The target was the transcriptional regulator Spx from Lactococcus taiwanensis.

Target sequence: MIKFYFTTSSGSCRKAKAWLLKNNLPFEEINLKTTRLTKEELLHILSLTQNGTHEIISKGGKAYKSLSVDLEQMTLNELFDVLNQNRLLLKRPLLVDEDRLLIGYNEDDIRKFIPRHIRRIHKAQIDQQLSQEILQYN

Starting nanobody, numbered sequentially along the chain: EVQLVESGGGLVQPGGSLRLSCAASGGLSGIKALGWFRQAPGKEREFVAAIILKNRLTAYADSVKGRFTISADNSKNTAYLQMNSLKPEDTAVYYCAKNLYGRDKDWGQGTLVTVSS

Co-folded model of the target and the binder:
Amino acid sequence: MIKFYFTTSSGSCRKAKAWLLKNNLPFEEINLKTTRLTKEELLHILSLTQNGTHEIISKGGKAYKSLSVDLEQMTLNELFDVLNQNRLLLKRPLLVDEDRLLIGYNEDDIRKFIPRHIRRIHKAQIDQQLSQEILQYN
Amino acid sequence: EVQLVESGGGLVQPGGSLRLSCAASGGLSGIKALGWFRQAPGKEREFVAAIILKNRLTAYADSVKGRFTISADNSKNTAYLQMNSLKPEDTAVYYCAKNLYGRDKDWGQGTLVTVSS
């Protein structure tokens, strides 16, 4: 099950939701303005990053500029408290399942959430179509 | 399939210490995070502590912060929960889990910790 962390005012979140619906992928909506993160959720998200906290923090917004402390120096417990006091510090959207994390909308990267067996079917269909096109010109 | 076996529980006086172990069959390789949870009689399971194995970042429930320490030893394929300054409120069955995502965690059988005078 994909967890979709979003806000309603974000165009990138609307694009990601539309993509999930178009591809018939089940997902749970988590509105960042109304829903607190659990420590389990935060730890899972961070375990899927390559470089940790800075990958998921929006540094260009008012929420970040009002902080008096360096987020990269915080313990996970401190980060958890700060994020739950101001969840708009998180980049949006976040798409999370057991093994995969997408930070922000990217039309190529989001395809990793399509089940692997479906991706293999699409590749085989593309290869067959290309082979038929090559034969047509030769 | 990885199986987790908890051990190290027992009866201890208030203020005492115990170290719980979580042995992973097949090793810690491929596990991204390990968590400890506990369930007191008549209560739901609650989060206690977790460690991200890649970078050793840890988190703790507020009720155990400063008293409990989670760690892992890859050479022994084991995660540990060091519990100091134990209180009667810490009495519970303690469970190790390797999957922190969602509701369907891979639990061990649990180990009972009783803190009583």

All structures here, and all gains or losses in binding, were computed rather than measured.

Trial 1 changed the binder's Tyr101 to Met, in CDR3. The variant was dropped, with weaker predicted binding. The tyrosine had hydrogen-bonded to the backbone of target Met1 and packed against Lys3, His44, Asp97 and Glu98. Methionine gave no reliable pose, perhaps because a flexible chain fitted this patch less well than a ring.

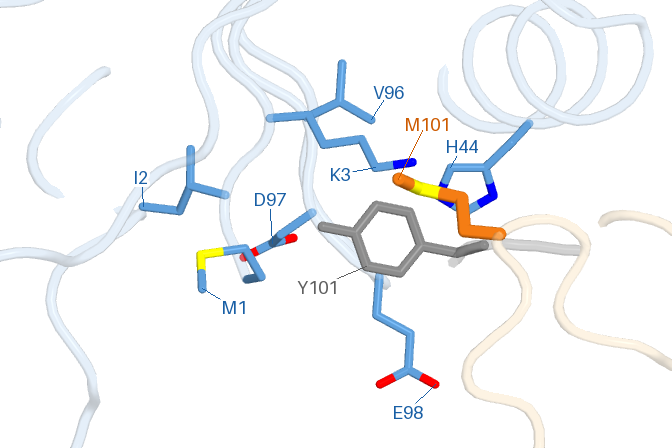
Tyr101 to Met near target Met1, Lys3, His44 and Glu98, with the old side chain gray, the new one orange and target residues blue. Here and below, any dashes link polar atoms that lie close in one sampled model; only those that persist from model to model count as bonds in the text.

Trial 2 swapped Lys32 to Arg in CDR1 and Thr58 to Val in CDR2. This left a stronger predicted binder, and both edits were kept. Lysine had packed only on target Leu48, whereas arginine also reached Ser47 and formed a salt bridge with Asp99. Position 58 stayed peripheral, so arginine seemed the likelier contributor, though neither edit was isolated.

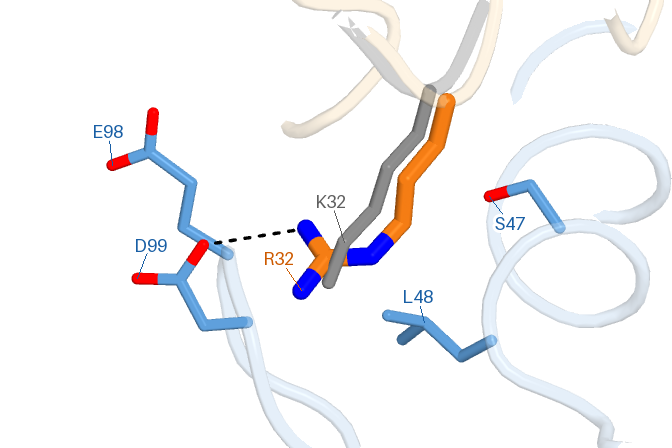
Lys32 to Arg beside target Ser47, Leu48 and Asp99.

In trial 3, Val58 to Ala and Leu100 to Gly rendered the binder far less sticky in the model. Valine had only grazed target Leu76 and Asn77, and leucine had skimmed Glu40, Leu43 and His44. Such light contacts did not explain why no dependable pose emerged.

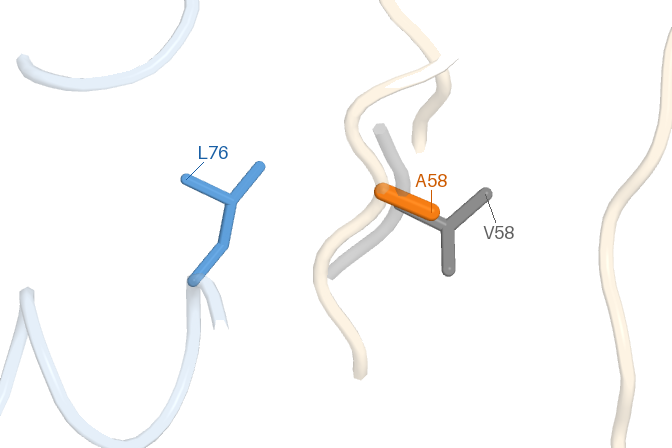
Val58 to Ala near target Leu76.

In trial 4, the binder bearing Arg56 to Gly and Tyr101 to Leu was predicted to underperform the running best by a wide margin. It could not be placed with confidence. The arginine had no stable target contact, so disturbing the tyrosine's extensive packing was the more obvious suspect.

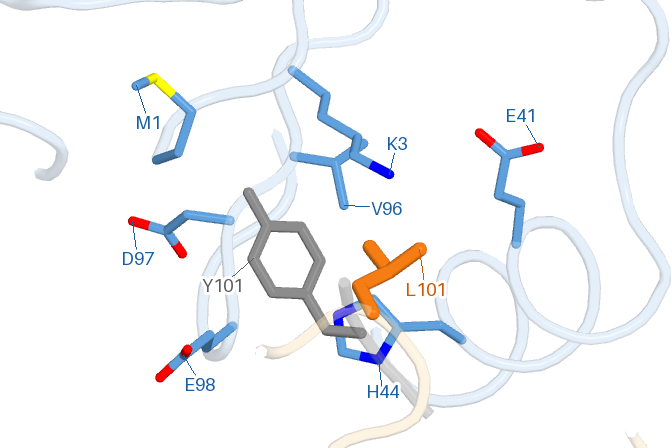
Tyr101 to Leu near target Lys3, His44, Val96 and Glu98.

Trial 5 tested Tyr101 to Pro. According to the prediction, it bound far worse than the running best, and its pose was uncertain. Proline could not supply tyrosine's hydrogen bond to target Met1, and it restricts the backbone, which may have been costly with the loop as it then stood.

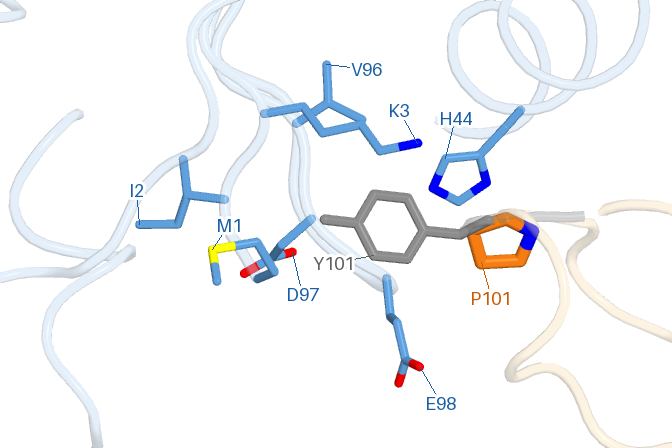
Tyr101 to Pro near target Met1, Lys3, His44 and Glu98.

Trial 6 combined Gly30 to Ser, Ala33 to Asn, Val58 to Ala and Leu100 to Gly. The variant was a keeper, with better predicted binding. Alanine at 33 had just brushed target Ser47; asparagine packed against it and hydrogen-bonded to it. The other edited positions made little or no contact. Binder Tyr101 lost its hold on target Met1 and Glu98, and Phe47 lost Leu43. Since the edits at 58 and 100 had fared badly in trial 3, the CDR1 pair evidently made the difference, plausibly through the new hydrogen bond. All four were carried forward.

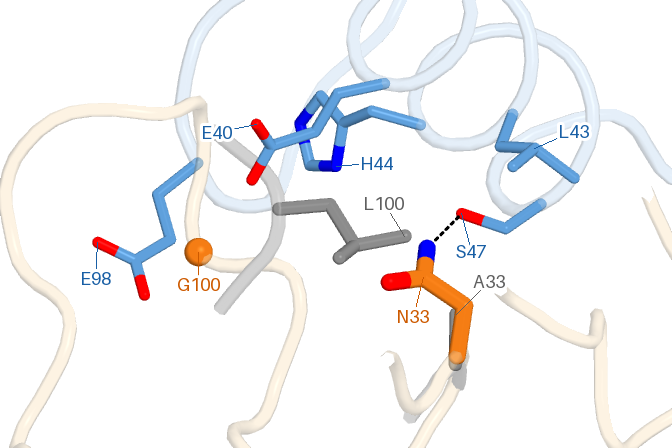
Ala33 to Asn and Leu100 to Gly near target Glu40, Leu43, His44, Ser47 and Glu98.

Trial 7 swapped Asn99 to Asp and Tyr101 to His, leaving a weaker predicted binder. Asparagine's packing and hydrogen bond to the backbone of target Glu40 gave way to a faint touch on His44, while histidine merely grazed Glu98 in place of tyrosine's broad packing. The salt bridge from binder Lys105 to target Glu40 also went. A negative charge may have been unwelcome near these glutamates.

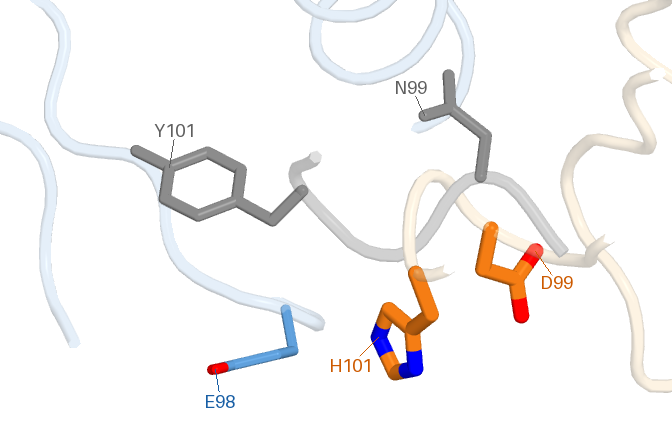
Tyr101 to His and Asn99 to Asp near target Glu98, with the old binder overlaid on the new pose.

In trial 8, Arg32 to His and Ile52 to Leu made the binder much less sticky in the prediction, with no trustworthy pose. Arginine had paired with target Asp99, and isoleucine had nestled against Leu43, Leu46 and Ser47 on a target helix. Either the lost charge or the altered branching could have been responsible.

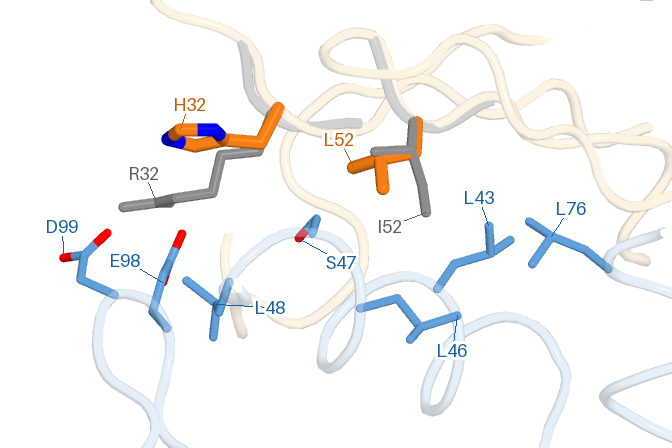
Ile52 to Leu and Arg32 to His near target Leu43, Leu46, Ser47 and Asp99, with the variant overlaid on the earlier pose.

In trial 9, the binder bearing Asn33 to Arg, Ile52 to Leu, Leu57 to His and Gly100 to Asn fell far below the running best in predicted binding. No convincing pose was found. The edits disturbed the hydrogen bond to target Ser47 and the hydrophobic packing on Leu43, Leu46 and Leu76 together, so none could be singled out.

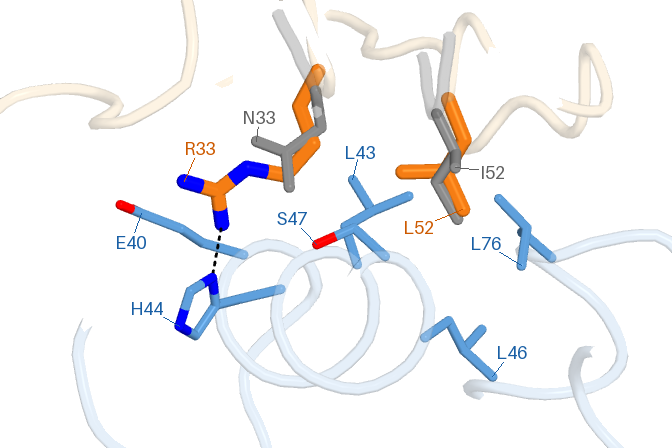
Asn33 to Arg and Ile52 to Leu near target Leu43, His44, Leu46 and Ser47.

Trial 10 paired Asn33 to Thr with Leu57 to Ile. The variant was predicted to bind far worse than the running best, and its placement was unresolved. Both edits put a branch next to the backbone, which might have spoiled the fit at target Ser47 or Leu76, respectively.

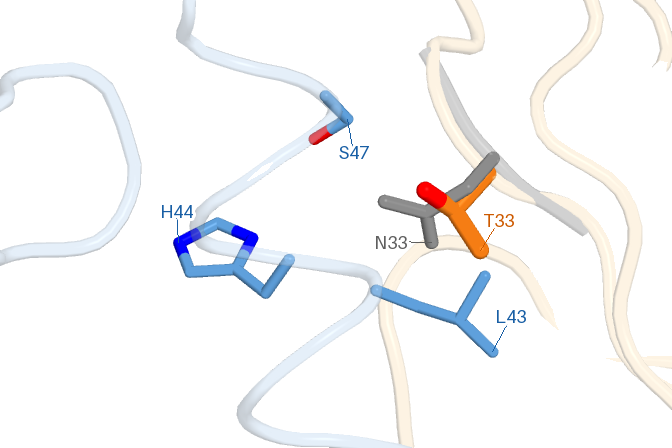
Asn33 to Thr near target Leu43, His44 and Ser47, with the variant overlaid on the earlier pose.

Trial 11 made Asn33 to Ser and Lys105 to His. The variant was dropped, its predicted binding much weaker. Serine, apparently too short for asparagine's hydrogen bond, only brushed target Leu43 and Ser47, and histidine lost lysine's salt bridge to Glu40. New packing of binder Ala59 on target Leu76 did not compensate.

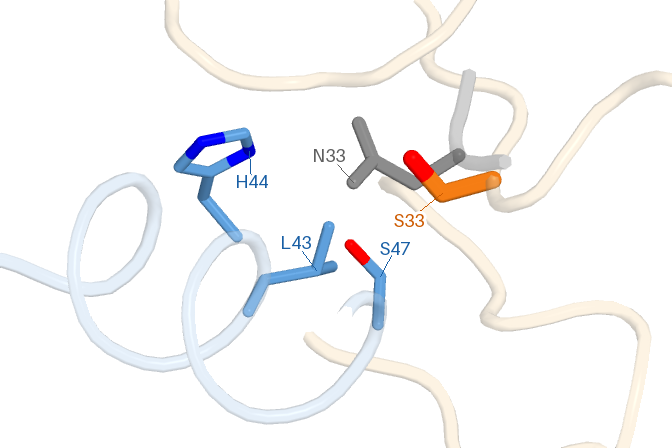
Asn33 to Ser near target Leu43, His44 and Ser47.

Trial 12 swapped in Arg32 to His alone, giving a stronger predicted binder that became the running best. Histidine kept the packing on target Ser47 and Leu48 and replaced the Asp99 salt bridge with a hydrogen bond. Binder Asn33 and the backbone of binder Asn99 gained hydrogen bonds to target His44, and binder Lys98 paired with target Glu98, although Lys105 lost its bridge. The compact ring may have let the loops settle better. This result also pointed to Ile52 to Leu as the problem in trial 8.

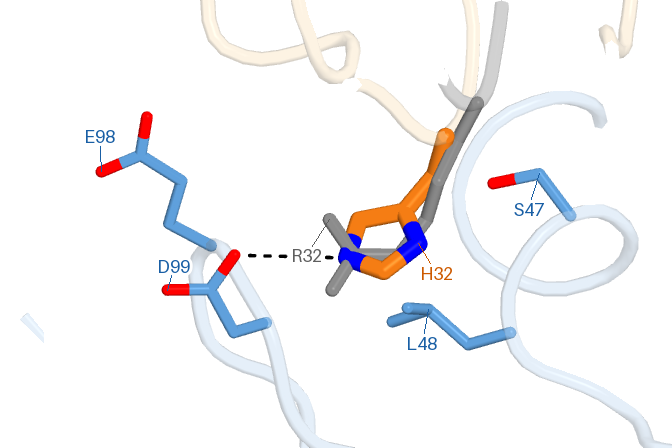
Arg32 to His beside target Ser47, Leu48 and Asp99.

In trial 13, His32 to Arg, Arg56 to Gly, Asn99 to Ile and Gly100 to Leu made the modelled binder less sticky. Arginine regained its bridge to target Asp99 and bonded to the Glu98 backbone, isoleucine packed on Glu40 instead of His44 and Glu98, and positions 56 and 100 made no lasting contact. Binder Arg103 and Lys105 gained salt bridges, but Asp62 and Lys98 lost theirs, and both hydrogen bonds to target His44 disappeared. Those losses may have outweighed the gains.

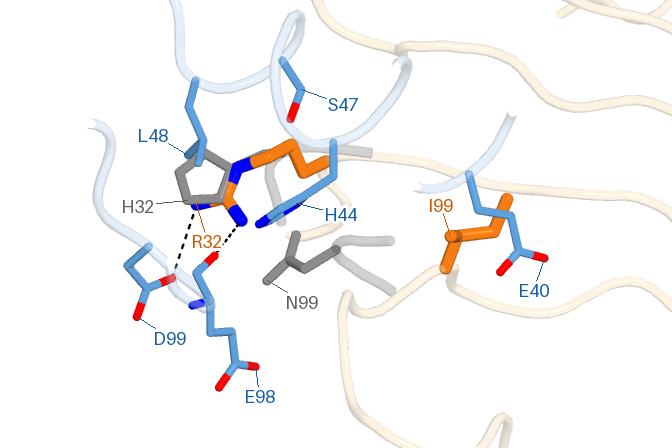
His32 to Arg and Asn99 to Ile near target Glu40, His44, Ser47, Glu98 and Asp99.

In trial 14, the binder bearing Ser30 to Gly and Asn99 to Gly was predicted to trail the running best badly, and had no settled pose. Serine had hardly touched target Asp99, but asparagine had packed on His44 and Glu98. Two consecutive glycines, at 99 and 100, may also have left CDR3 too flexible.

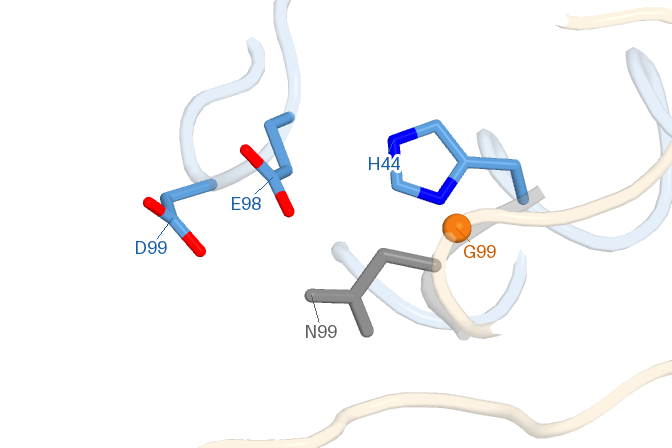
Asn99 to Gly near target His44, Glu98 and Asp99, with the variant overlaid on the earlier pose.

Trial 15 tested Ser30 to His and Ala58 to Val. By the prediction, the variant bound far worse than the running best. Position 30 still grazed target Asp99 and position 58 still grazed Leu76, losing only a faint touch on Asn77. The contacts did not account for so large a drop.

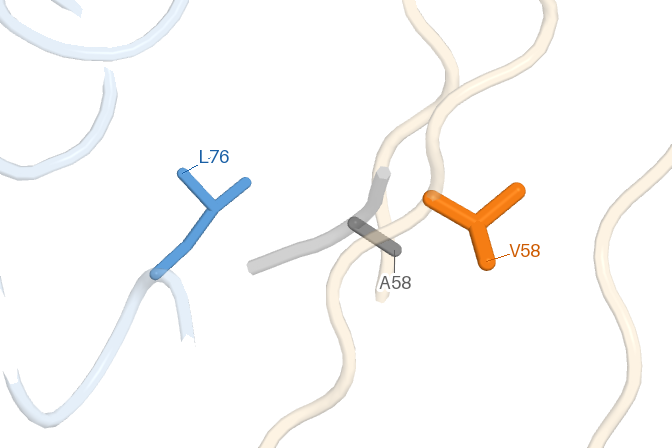
Ala58 to Val near target Leu76.

Trial 16 changed Asn33 to Val. The variant was discarded, with far poorer predicted binding and no reliable pose. Asparagine had packed on target Leu43 and Ser47 while hydrogen-bonding to His44 and Ser47. Valine's side chain cannot hydrogen-bond, which suggested that the amide mattered here.

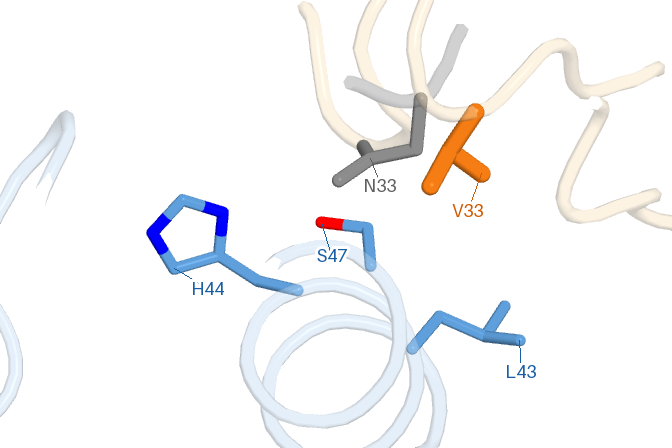
Asn33 to Val near target Leu43, His44 and Ser47.

Trial 17 swapped Ile52 to Val and Gly100 to Glu, leaving a much weaker predicted binder in a different pose. Position 52 moved from target Leu43, Leu46 and Ser47 to Asn24, Leu25 and Pro26, and glutamate packed on Glu29. Reduced hydrophobic packing, or an acid where glycine had skimmed target Glu40, could have disfavored the original site.

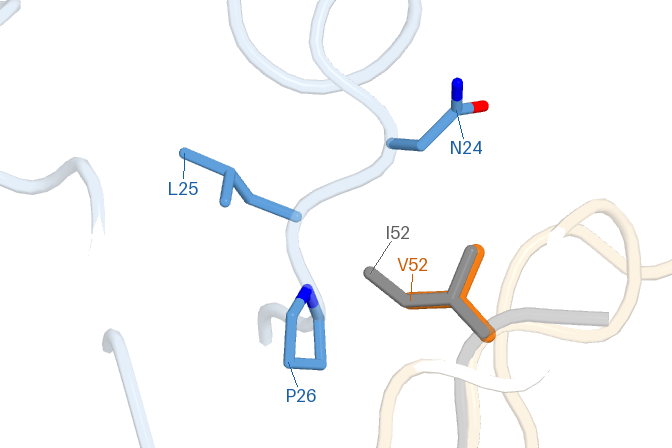
Ile52 to Val near target Asn24, Leu25 and Pro26, with the old binder overlaid on the new pose.

In trial 18, Asn99 to Ile and Tyr101 to Pro rendered the binder stickier in the prediction, and both were kept. Isoleucine packed on target Glu40 and retained the backbone hydrogen bond to His44. Proline covered Lys3, His44, Asp97 and Glu98 as tyrosine had, and added Val96. Binder Ala59 gained target Phe80 and Lys105 regained Glu40, while Tyr60 lost a backbone bond to Lys39 and Asp106 came near the like-charged Glu98. Both edits had appeared in poorer variants, so context evidently mattered; perhaps proline suited a loop that now had Gly100 beside it.

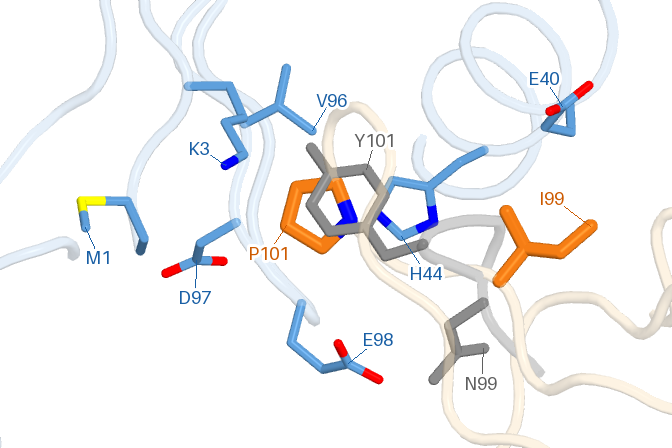
Tyr101 to Pro and Asn99 to Ile near target Lys3, Glu40, His44, Val96 and Glu98, with the old binder overlaid on the new pose.

The trial 18 design was the overall best, with a confident interface and far better predicted binding than the start. It carried Ser30, His32, Asn33, Ala58, Ile99, Gly100 and Pro101.

Final sequence: EVQLVESGGGLVQPGGSLRLSCAASGGLSSIHNLGWFRQAPGKEREFVAAIILKNRLAAYADSVKGRFTISADNSKNTAYLQMNSLKPEDTAVYYCAKIGPGRDKDWGQGTLVTVSS

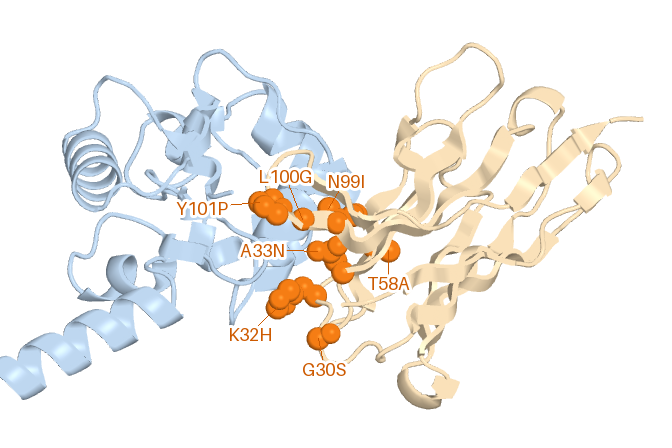
The final complex, with the target pale blue, the binder pale orange and side chains that differ from the start as orange spheres.

The predictions favored a binder that gripped the target helix from Lys39 to Leu48 with both hydrophobic and polar side chains. Binder Ile52 packed on target Leu43 and Leu46, Phe37 and Phe47 covered Glu40, and Leu57 and Ala59 met the neighboring Leu76 and Phe80. The preferred polar groups were an amide at binder 33 for target His44 and Ser47, and histidine at 32 for target Asp99. Binder Asp62, Lys98 and Lys105 supplied opposite charges for target Lys39, Glu98 and Glu40, respectively. In CDR3, Ile99, Gly100 and Pro101 were favored as a set, with the proline's ring against target Lys3, His44 and Val96 to Glu98. The predictions argued against replacing Asn33 or Ile52, even conservatively, and, less firmly, against acids at binder 99 or 100, close to the target's glutamates.